An aspartate sits on a loop of our target, and the starting nanobody meets it with an arginine, a lysine and a piece of its own backbone. The target is HypC, a hydrogenase maturation factor from Pseudomonadota. Every structure and binding effect here is predicted by computer, not measured in a laboratory.

Here is the target: MCLAVPARVTDLLPDAMARVDVGGIGKTVSVALVEDLAVGDYVILHVGHALARLDPEEAEKTLALIQEMADLGAEEAAAGEPGAS

And here is the starting nanobody, numbered sequentially along its chain: QVQLVESGGGLVQAGGSLRLSCAASGFTLSTYDAAWYRQAPGKEREWVAAILVLGGETRYADSVKGRFTISRDNAKNTVYLQMNSLKPEDTAVYYCNVDEFTDDYLGPEYWGQGTQVTVSA

Predicted structure:
């Protein structure tokens, strides 16, 4: 399944490049397709390129949903029956 | 085991040339974006150049445009930085950086250990 995780701009670089954070992992990407990007903005990535700026509120909701789904998976694993004793 | 090994640094006089290499083992570079960064003593790490998978595009910091060329040789699993017309201000440790893009962009980022370039006046 292809779920677009919002990427947060952490540093702006020359020649329309930027550093971003995706789920705690740093990436160096092209931002040539997105105008007036600033540190702290959220973007959608595709193959090393930012395609669009995201609304901050919508990006935070998406990140919160992703976190909630991860938390539910961890709870289900922890709530599994004790090992065969 | 994944490795990035940088080489080609050294001492060179101003106006000279060097070619840096970043060889990958344990994975295939052809699906990775690659970049060079550098850090001089007492300064912040600075992005220098990138070569992108999509479109084969290359990008350069303003301070190196026209003098440096980034390239890739997929048969040798290696990324290069050709540095011409070197200046004393190019003195730094140069680092190779690569990023694999997965569907969720949570794939690893790799860095080399760095190679020293020193340009004397």
């Amino acid at each position: 399944m292809c779920l677009a995780v919002p990427a947060r701009v952490t540093d702006l670089l020359p020649d329309a490049m930027a550093r971003v954070d995706v789920g705690g992992i740093g990436k160096t990407v092209s931002v040539a397709l997105v105008e007036d990007l600033a540190v702290g903005d959220y973007v959608i990535l595709h193959v090393g390129h930012a395609l669009a700026r995201l609304d901050p509120e919508e990006a935070e909701k998406t990140l919160a949903l992703i976190q909630e789904m991860a938390d539910l998976g961890a709870e289900e694993a922890a709530a599994g029956e004790p090992g065969a004793s | 085991q994944v490795q990035l090994v940088e080489s080609g640094g050294g001492l060179v006089q101003a106006g000279g040339s060097l070619r840096l290499s970043c060889a990958a083992s344990g994975f295939t570079l052809s699906t990775y974006d690659a970049a060079w960064y550098r850090q001089a003593p007492g300064k912040e790490r600075e992005w220098v150049a990138a070569i992108l998978v999509l479109g084969g595009e290359t990008r350069y910091a303003d301070s190196v445009k026209g003098r440096f060329t980034i390239s890739r040789d997929n048969a040798k699993n290696t990324v290069y930085l050709q540095m011409n017309s070197l200046k004393p201000e190019d003195t730094a440790v140069y680092y190779c950086n690569v990023d694999e893009f997965t569907d969720d962009y949570l794939g690893p980022e790799y860095w080399g250990q760095g190679t020293q370039v020193t340009v004397s006046a």

That aspartate is target D15, met by binder R59, Y60 and K65. Nearby, binder W47 covers target L13, P14 and M17, while CDR3 reaches across target K27 and T28 toward V47. Each trial edits the best design so far, which we call the reference.

Let's talk about D104L with Y105F, in CDR3. The pair is predicted to hurt binding. Binder D104 only brushes the target, but Y105 rests on target L45 and H46 and hydrogen-bonds to the backbone of H46 and V47. Phenylalanine lacks the hydroxyl for those bonds, though with paired edits and no reliable pose, we cannot assign blame.

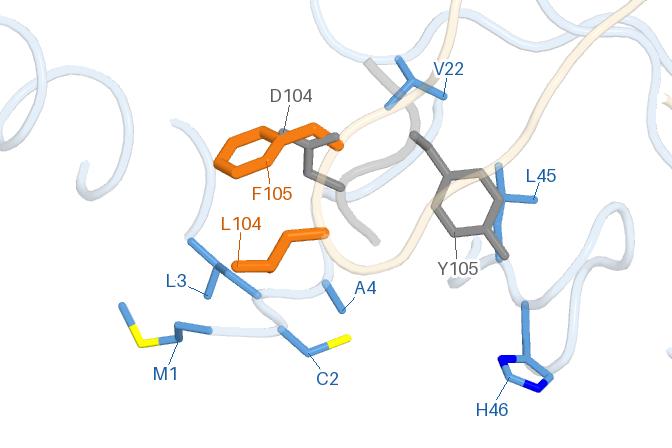
D104L and Y105F overlaid on the earlier pose near target L3, L45 and H46, with old side chains gray, new ones orange and target residues blue. Only one of the repeated predictions is pictured each time, with dashes for its possible hydrogen bonds; the text counts only contacts that most of the models share.

Due to F101P and D104N, the modelled interaction is reinforced, and both carry forward. Binder F101 lies against target V29 and G48; proline sits on V47 instead, while position 104 stays peripheral. Binder D103 gains a hydrogen bond to target H46, Y105 lets go of that histidine, and D99 loses its bond to target T28. Proline may usefully reshape CDR3, but its effect is not isolated.

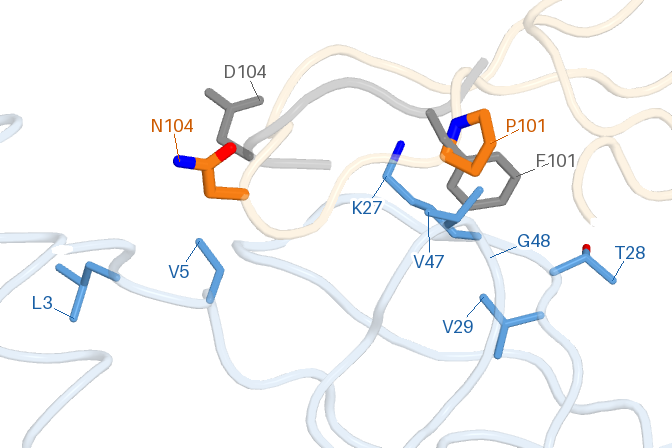
F101P and D104N with target L3, V5, V29, V47 and G48.

It seems that Y105S, placed in the reference, is favorable to predicted binding, so we keep it. By now the tyrosine only grazes target V22 and K27, and serine does little more. Around it, though, binder D99 regains target T28, and the backbones of E100 and N104 bond to target K27 and V5, respectively, while G107 releases K27. A smaller side chain plausibly lets the loop settle.

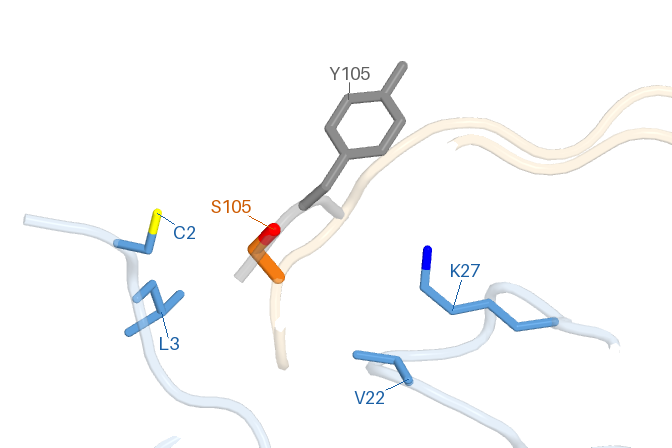
Y105S with target C2, L3, V22 and K27.

L52N, in CDR2, probably impairs binding severely, by the prediction. Binder L52 makes only glancing contact with target M17, S30 and H49, and the variant cannot be placed with confidence. Such light contacts don't explain so large a loss.

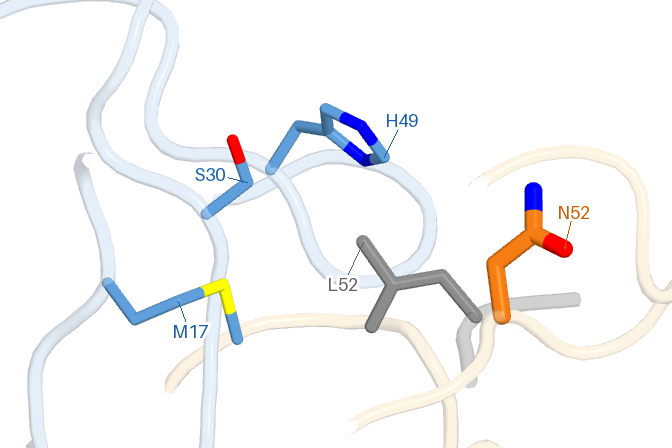
L52N overlaid on the earlier pose, with target M17, S30 and H49.

If the binder undergoes D99E and D103N, its complex is expected to form far less readily. In CDR3, D99 leans on target K27 and bonds to the T28 backbone, while D103 bonds to target H46 and the V47 backbone. One edit adds length and the other removes charge; without a dependable pose, either could be responsible.

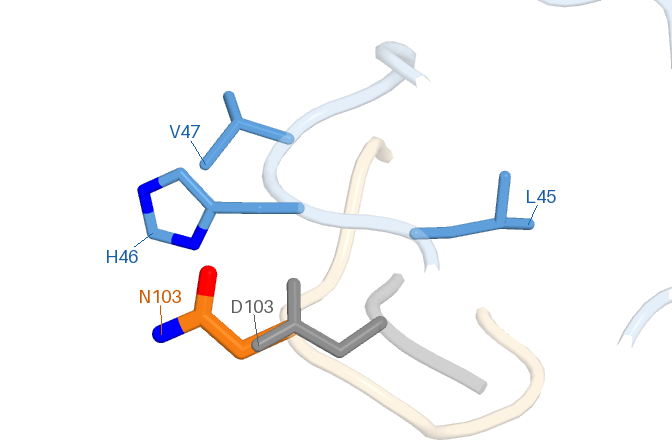
D103N with target L45, H46 and V47.

Grafting R59Y and E109Q onto the reference greatly loosens its predicted grip. Binder R59, in CDR2, hydrogen-bonds to target S30 and the backbone of D15 and A16. Binder E109, in CDR3, forms a salt bridge with target R19. No convincing pose emerges, perhaps because tyrosine cannot copy arginine's spread of donors, or because neutral glutamine cannot form the bridge.

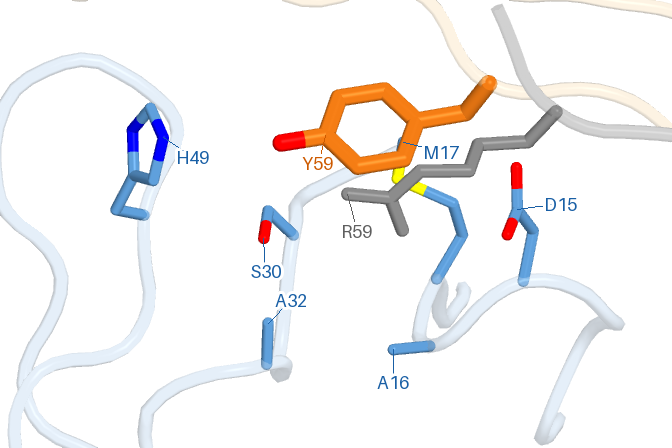
R59Y with target D15, A16, M17 and S30.

Let's talk about L52Q with E109Y. Together they hurt computed binding badly. A polar amide replaces the binder's leucine near target M17, and the charge facing target R19 disappears. Both are plausible costs, but the pose is too uncertain to separate them.

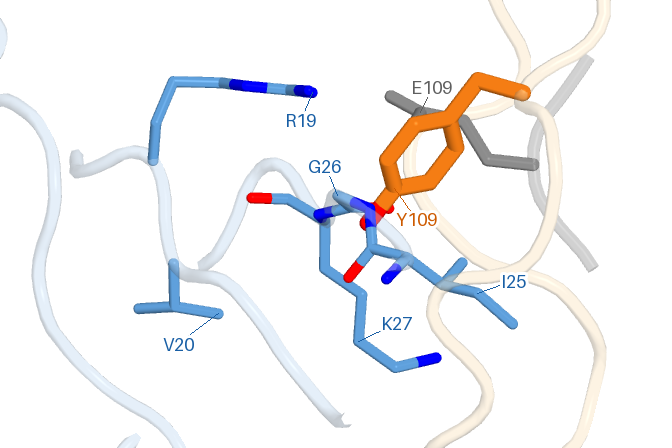
E109Y overlaid on the earlier pose, with target R19, G26 and K27.

Due to D99E and N104I, the predicted interaction is deeply undermined. In the reference, binder N104 nestles against target A4, V5, I44 and L45, its amide bonding to the backbone of V5, V43 and L45. Isoleucine has no such amide, and glutamate may overreach target T28. With no trustworthy pose, these remain guesses.

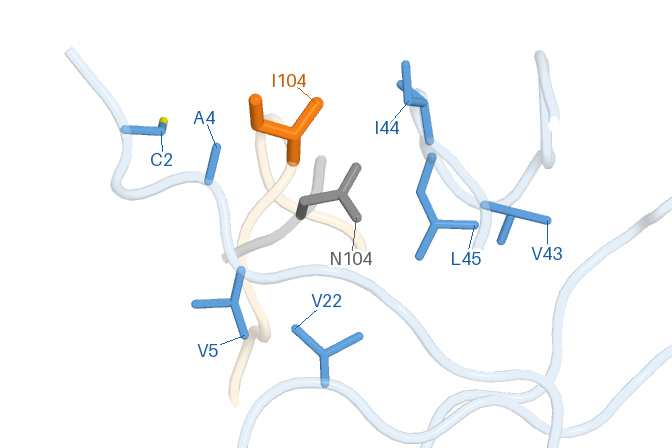
N104I overlaid on the earlier pose, with target A4, V5, V43, I44 and L45.

It seems that D99E with P101R is highly unfavorable to modelled binding. The binder's compact proline on target V47 becomes a long, charged arginine, and no clear pose survives. D99E keeps turning up in large losses, which is suspicious, but it always has company.

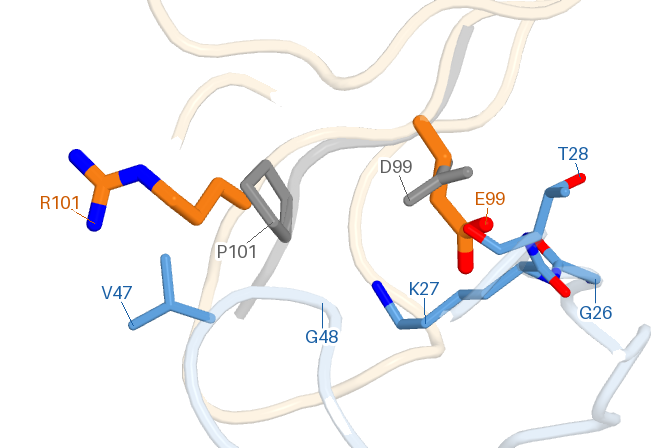
D99E and P101R overlaid on the earlier pose, with target K27, T28, V47 and G48.

D99M with N104V probably impairs binding, and the predicted loss is large. Methionine cannot reproduce the aspartate's bond to the backbone of target T28, and valine gives up the amide that reaches target V5, V43 and L45. Where this variant sits is unresolved.

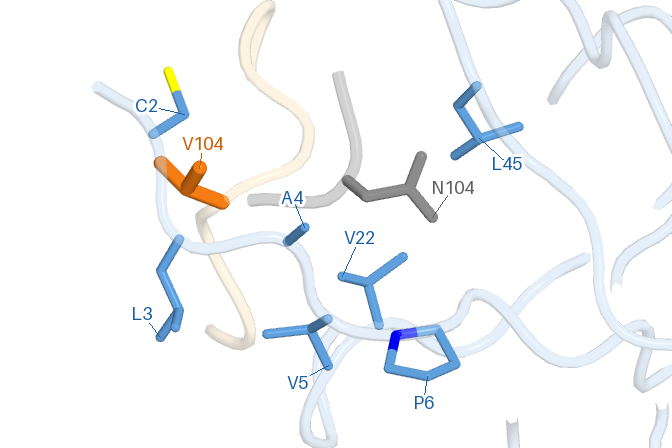
N104V overlaid on the earlier pose, with target A4, V5 and L45.

If the binder undergoes E57W and N104D, the complex is predicted to form much less readily. Binder E57, in CDR2, just skims target H49, where tryptophan adds considerable bulk. Aspartate at 104 turns the amide facing the target's backbone into a negative charge. Lacking a credible pose, we cannot say which matters.

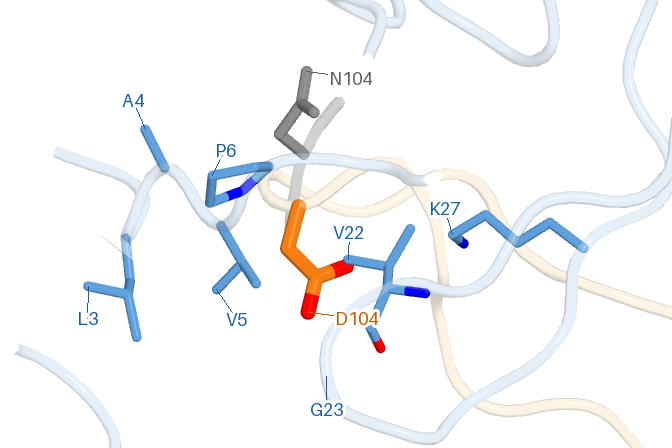
N104D overlaid on the earlier pose, with target A4, V5 and V22.

Grafting D99Q and T102D onto the reference sharply loosens its computed grip. Glutamine keeps the aspartate's contacts with target K27 and T28, but position 102 loses its hydrogen bond to K27. Binder N97 and D103 also lose bonds to target T28 and H46, respectively, while Y37 gains one to target R19 and P101 bonds to the V47 and G48 backbone. This mixed exchange doesn't readily explain the size of the drop.

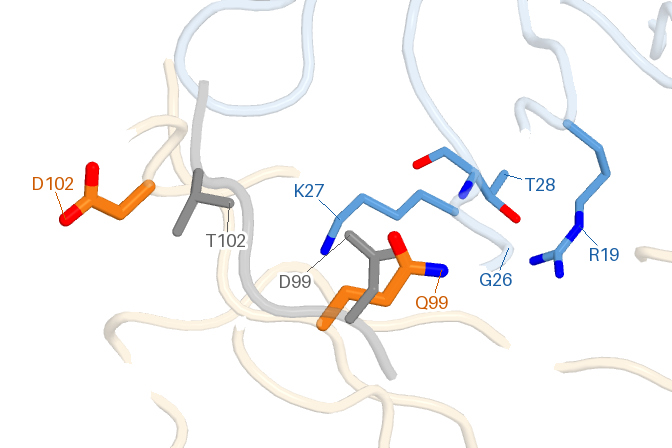
D99Q and T102D with target R19, G26, K27 and T28.

Let's talk about N104V alone. It hardly changes predicted binding, and the reference stays. Valine holds no lasting contact, so the asparagine's whole network around target V5 and L45 appears dispensable. That also points to D99M as the damaging edit in its earlier pairing with N104V.

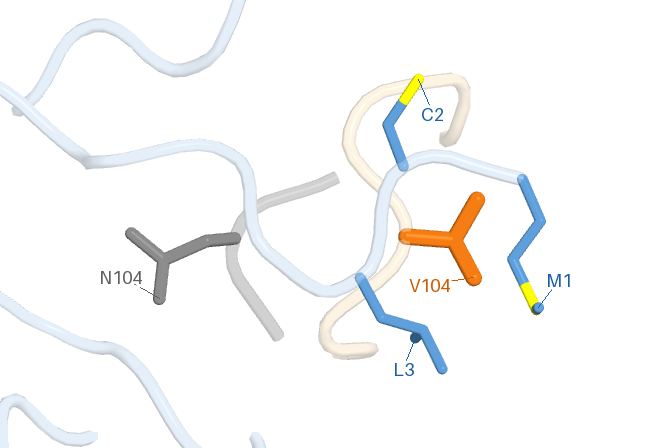
N104V with target M1, C2 and L3, the old binder overlaid on the new pose.

Due to L54E, in CDR2, the modelled interaction is undermined. Leucine lies against target V47 and H49; glutamate keeps only H49, and binder N104 slips off target V5 and I44. A carboxylate is presumably a poor partner for the target's greasy valine.

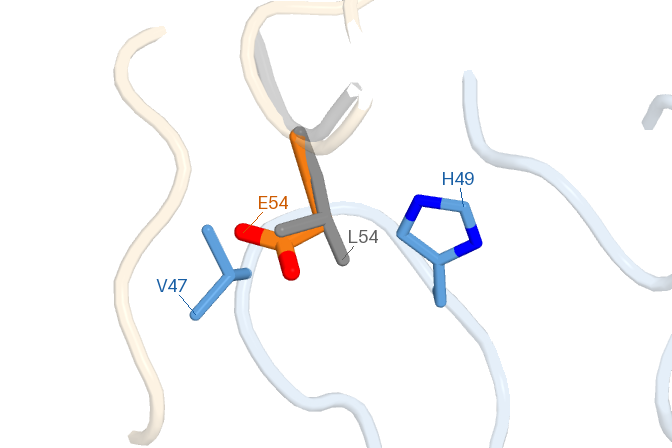
L54E with target V47 and H49.

It seems that L52Y is strongly unfavorable to predicted binding. The leucine's light touch on target M17, S30 and H49 gives way to no settled pose at all. Since both asparagine and tyrosine cost so much, we might infer that leucine's size and nonpolar character support the binder's own shape here.

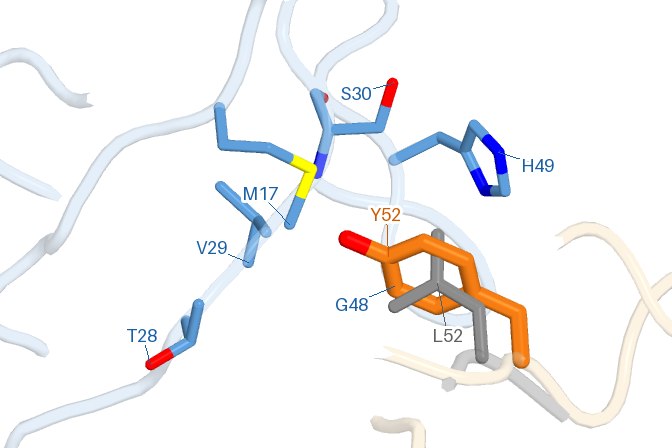
L52Y with target M17, T28, S30 and H49.

T58L with L106I probably makes little difference to computed binding, and neither is kept. Binder position 58, in CDR2, merely grazes target D15 either way. In CDR3, L106 touches target V22, G23 and I25, whereas isoleucine retains only G23, suggesting that this packing is negotiable.

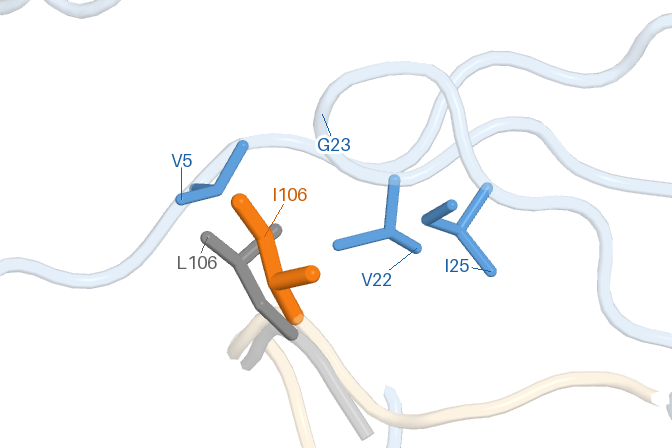
L106I with target V5, V22, G23 and I25.

If the binder undergoes D103T and N104D, its complex is expected to form more readily, and this becomes the reference. Threonine gives up the bonds to target H46 and V47, D104 makes no persistent contact, and binder L106 trades target G23 for V5. The contacts don't account for the gain. Still, N104D is tolerated here, so its earlier loss may reflect E57W or the neighboring D103.

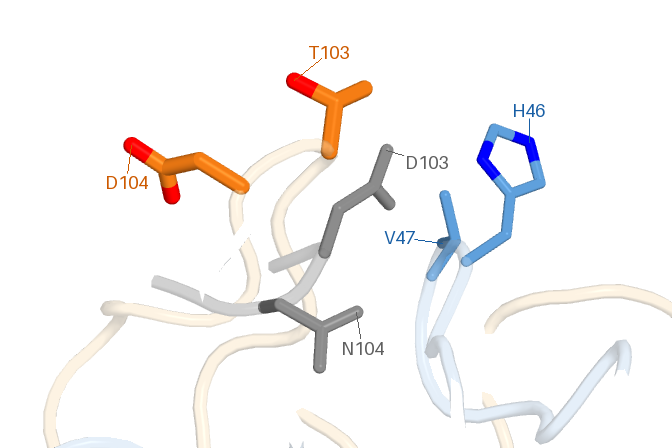
D103T and N104D with target H46 and V47, the old binder overlaid on the new pose.

Grafting D33E onto the reference, in CDR1, greatly loosens its predicted grip. Aspartate scarcely reaches target T28 and G48, while glutamate presses on G48. Meanwhile binder R59 loses its bonds to target A16 and S30, and N97 its bond to target T28. The extra length may nudge the binder out of register.

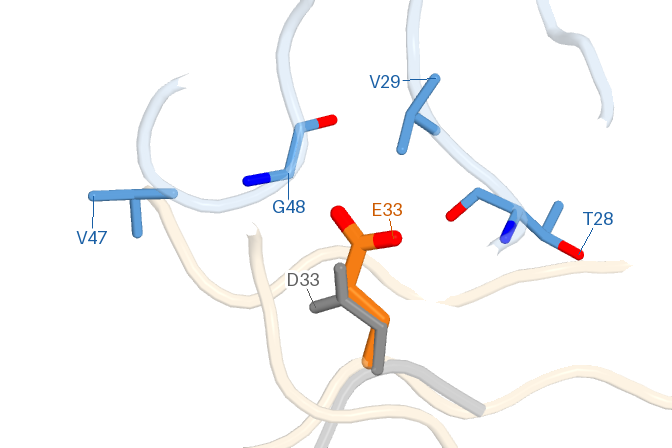
D33E with target T28, V29, V47 and G48.

The best design overall thus carries F101P, D103T, Y105S and the original aspartate, restored, at 104. It is predicted to bind far better than the start, with moderate confidence in the interface.

Here is its sequence: QVQLVESGGGLVQAGGSLRLSCAASGFTLSTYDAAWYRQAPGKEREWVAAILVLGGETRYADSVKGRFTISRDNAKNTVYLQMNSLKPEDTAVYYCNVDEPTTDSLGPEYWGQGTQVTVSA

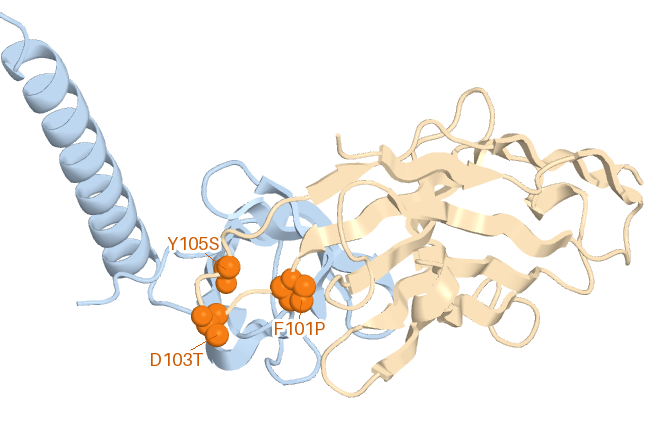
The whole final complex, target pale blue and binder pale orange, with side chains that differ from the start as orange spheres.

So what does HypC want from a binder? The favored design puts an aromatic W47 over target L13, P14 and M17, positive R59 and K65 around target D15, and an acidic E109 opposite target R19. Along target K27 and T28, it offers hydrogen bonds from Y37, N97, a short D99 and the CDR3 backbone. None of those side chains is edited alone, so their case rests on contacts and, for some, paired edits.

The predictions also favor leucines at binder 52 and 54, a small serine at 105 and, alongside their partner edits, proline at 101 and threonine at 103. Position 104 needs no steady contact. They advise against polar or aromatic replacements like those tried at 52, a negative charge at 54, and longer side chains at 33 or, probably, 99.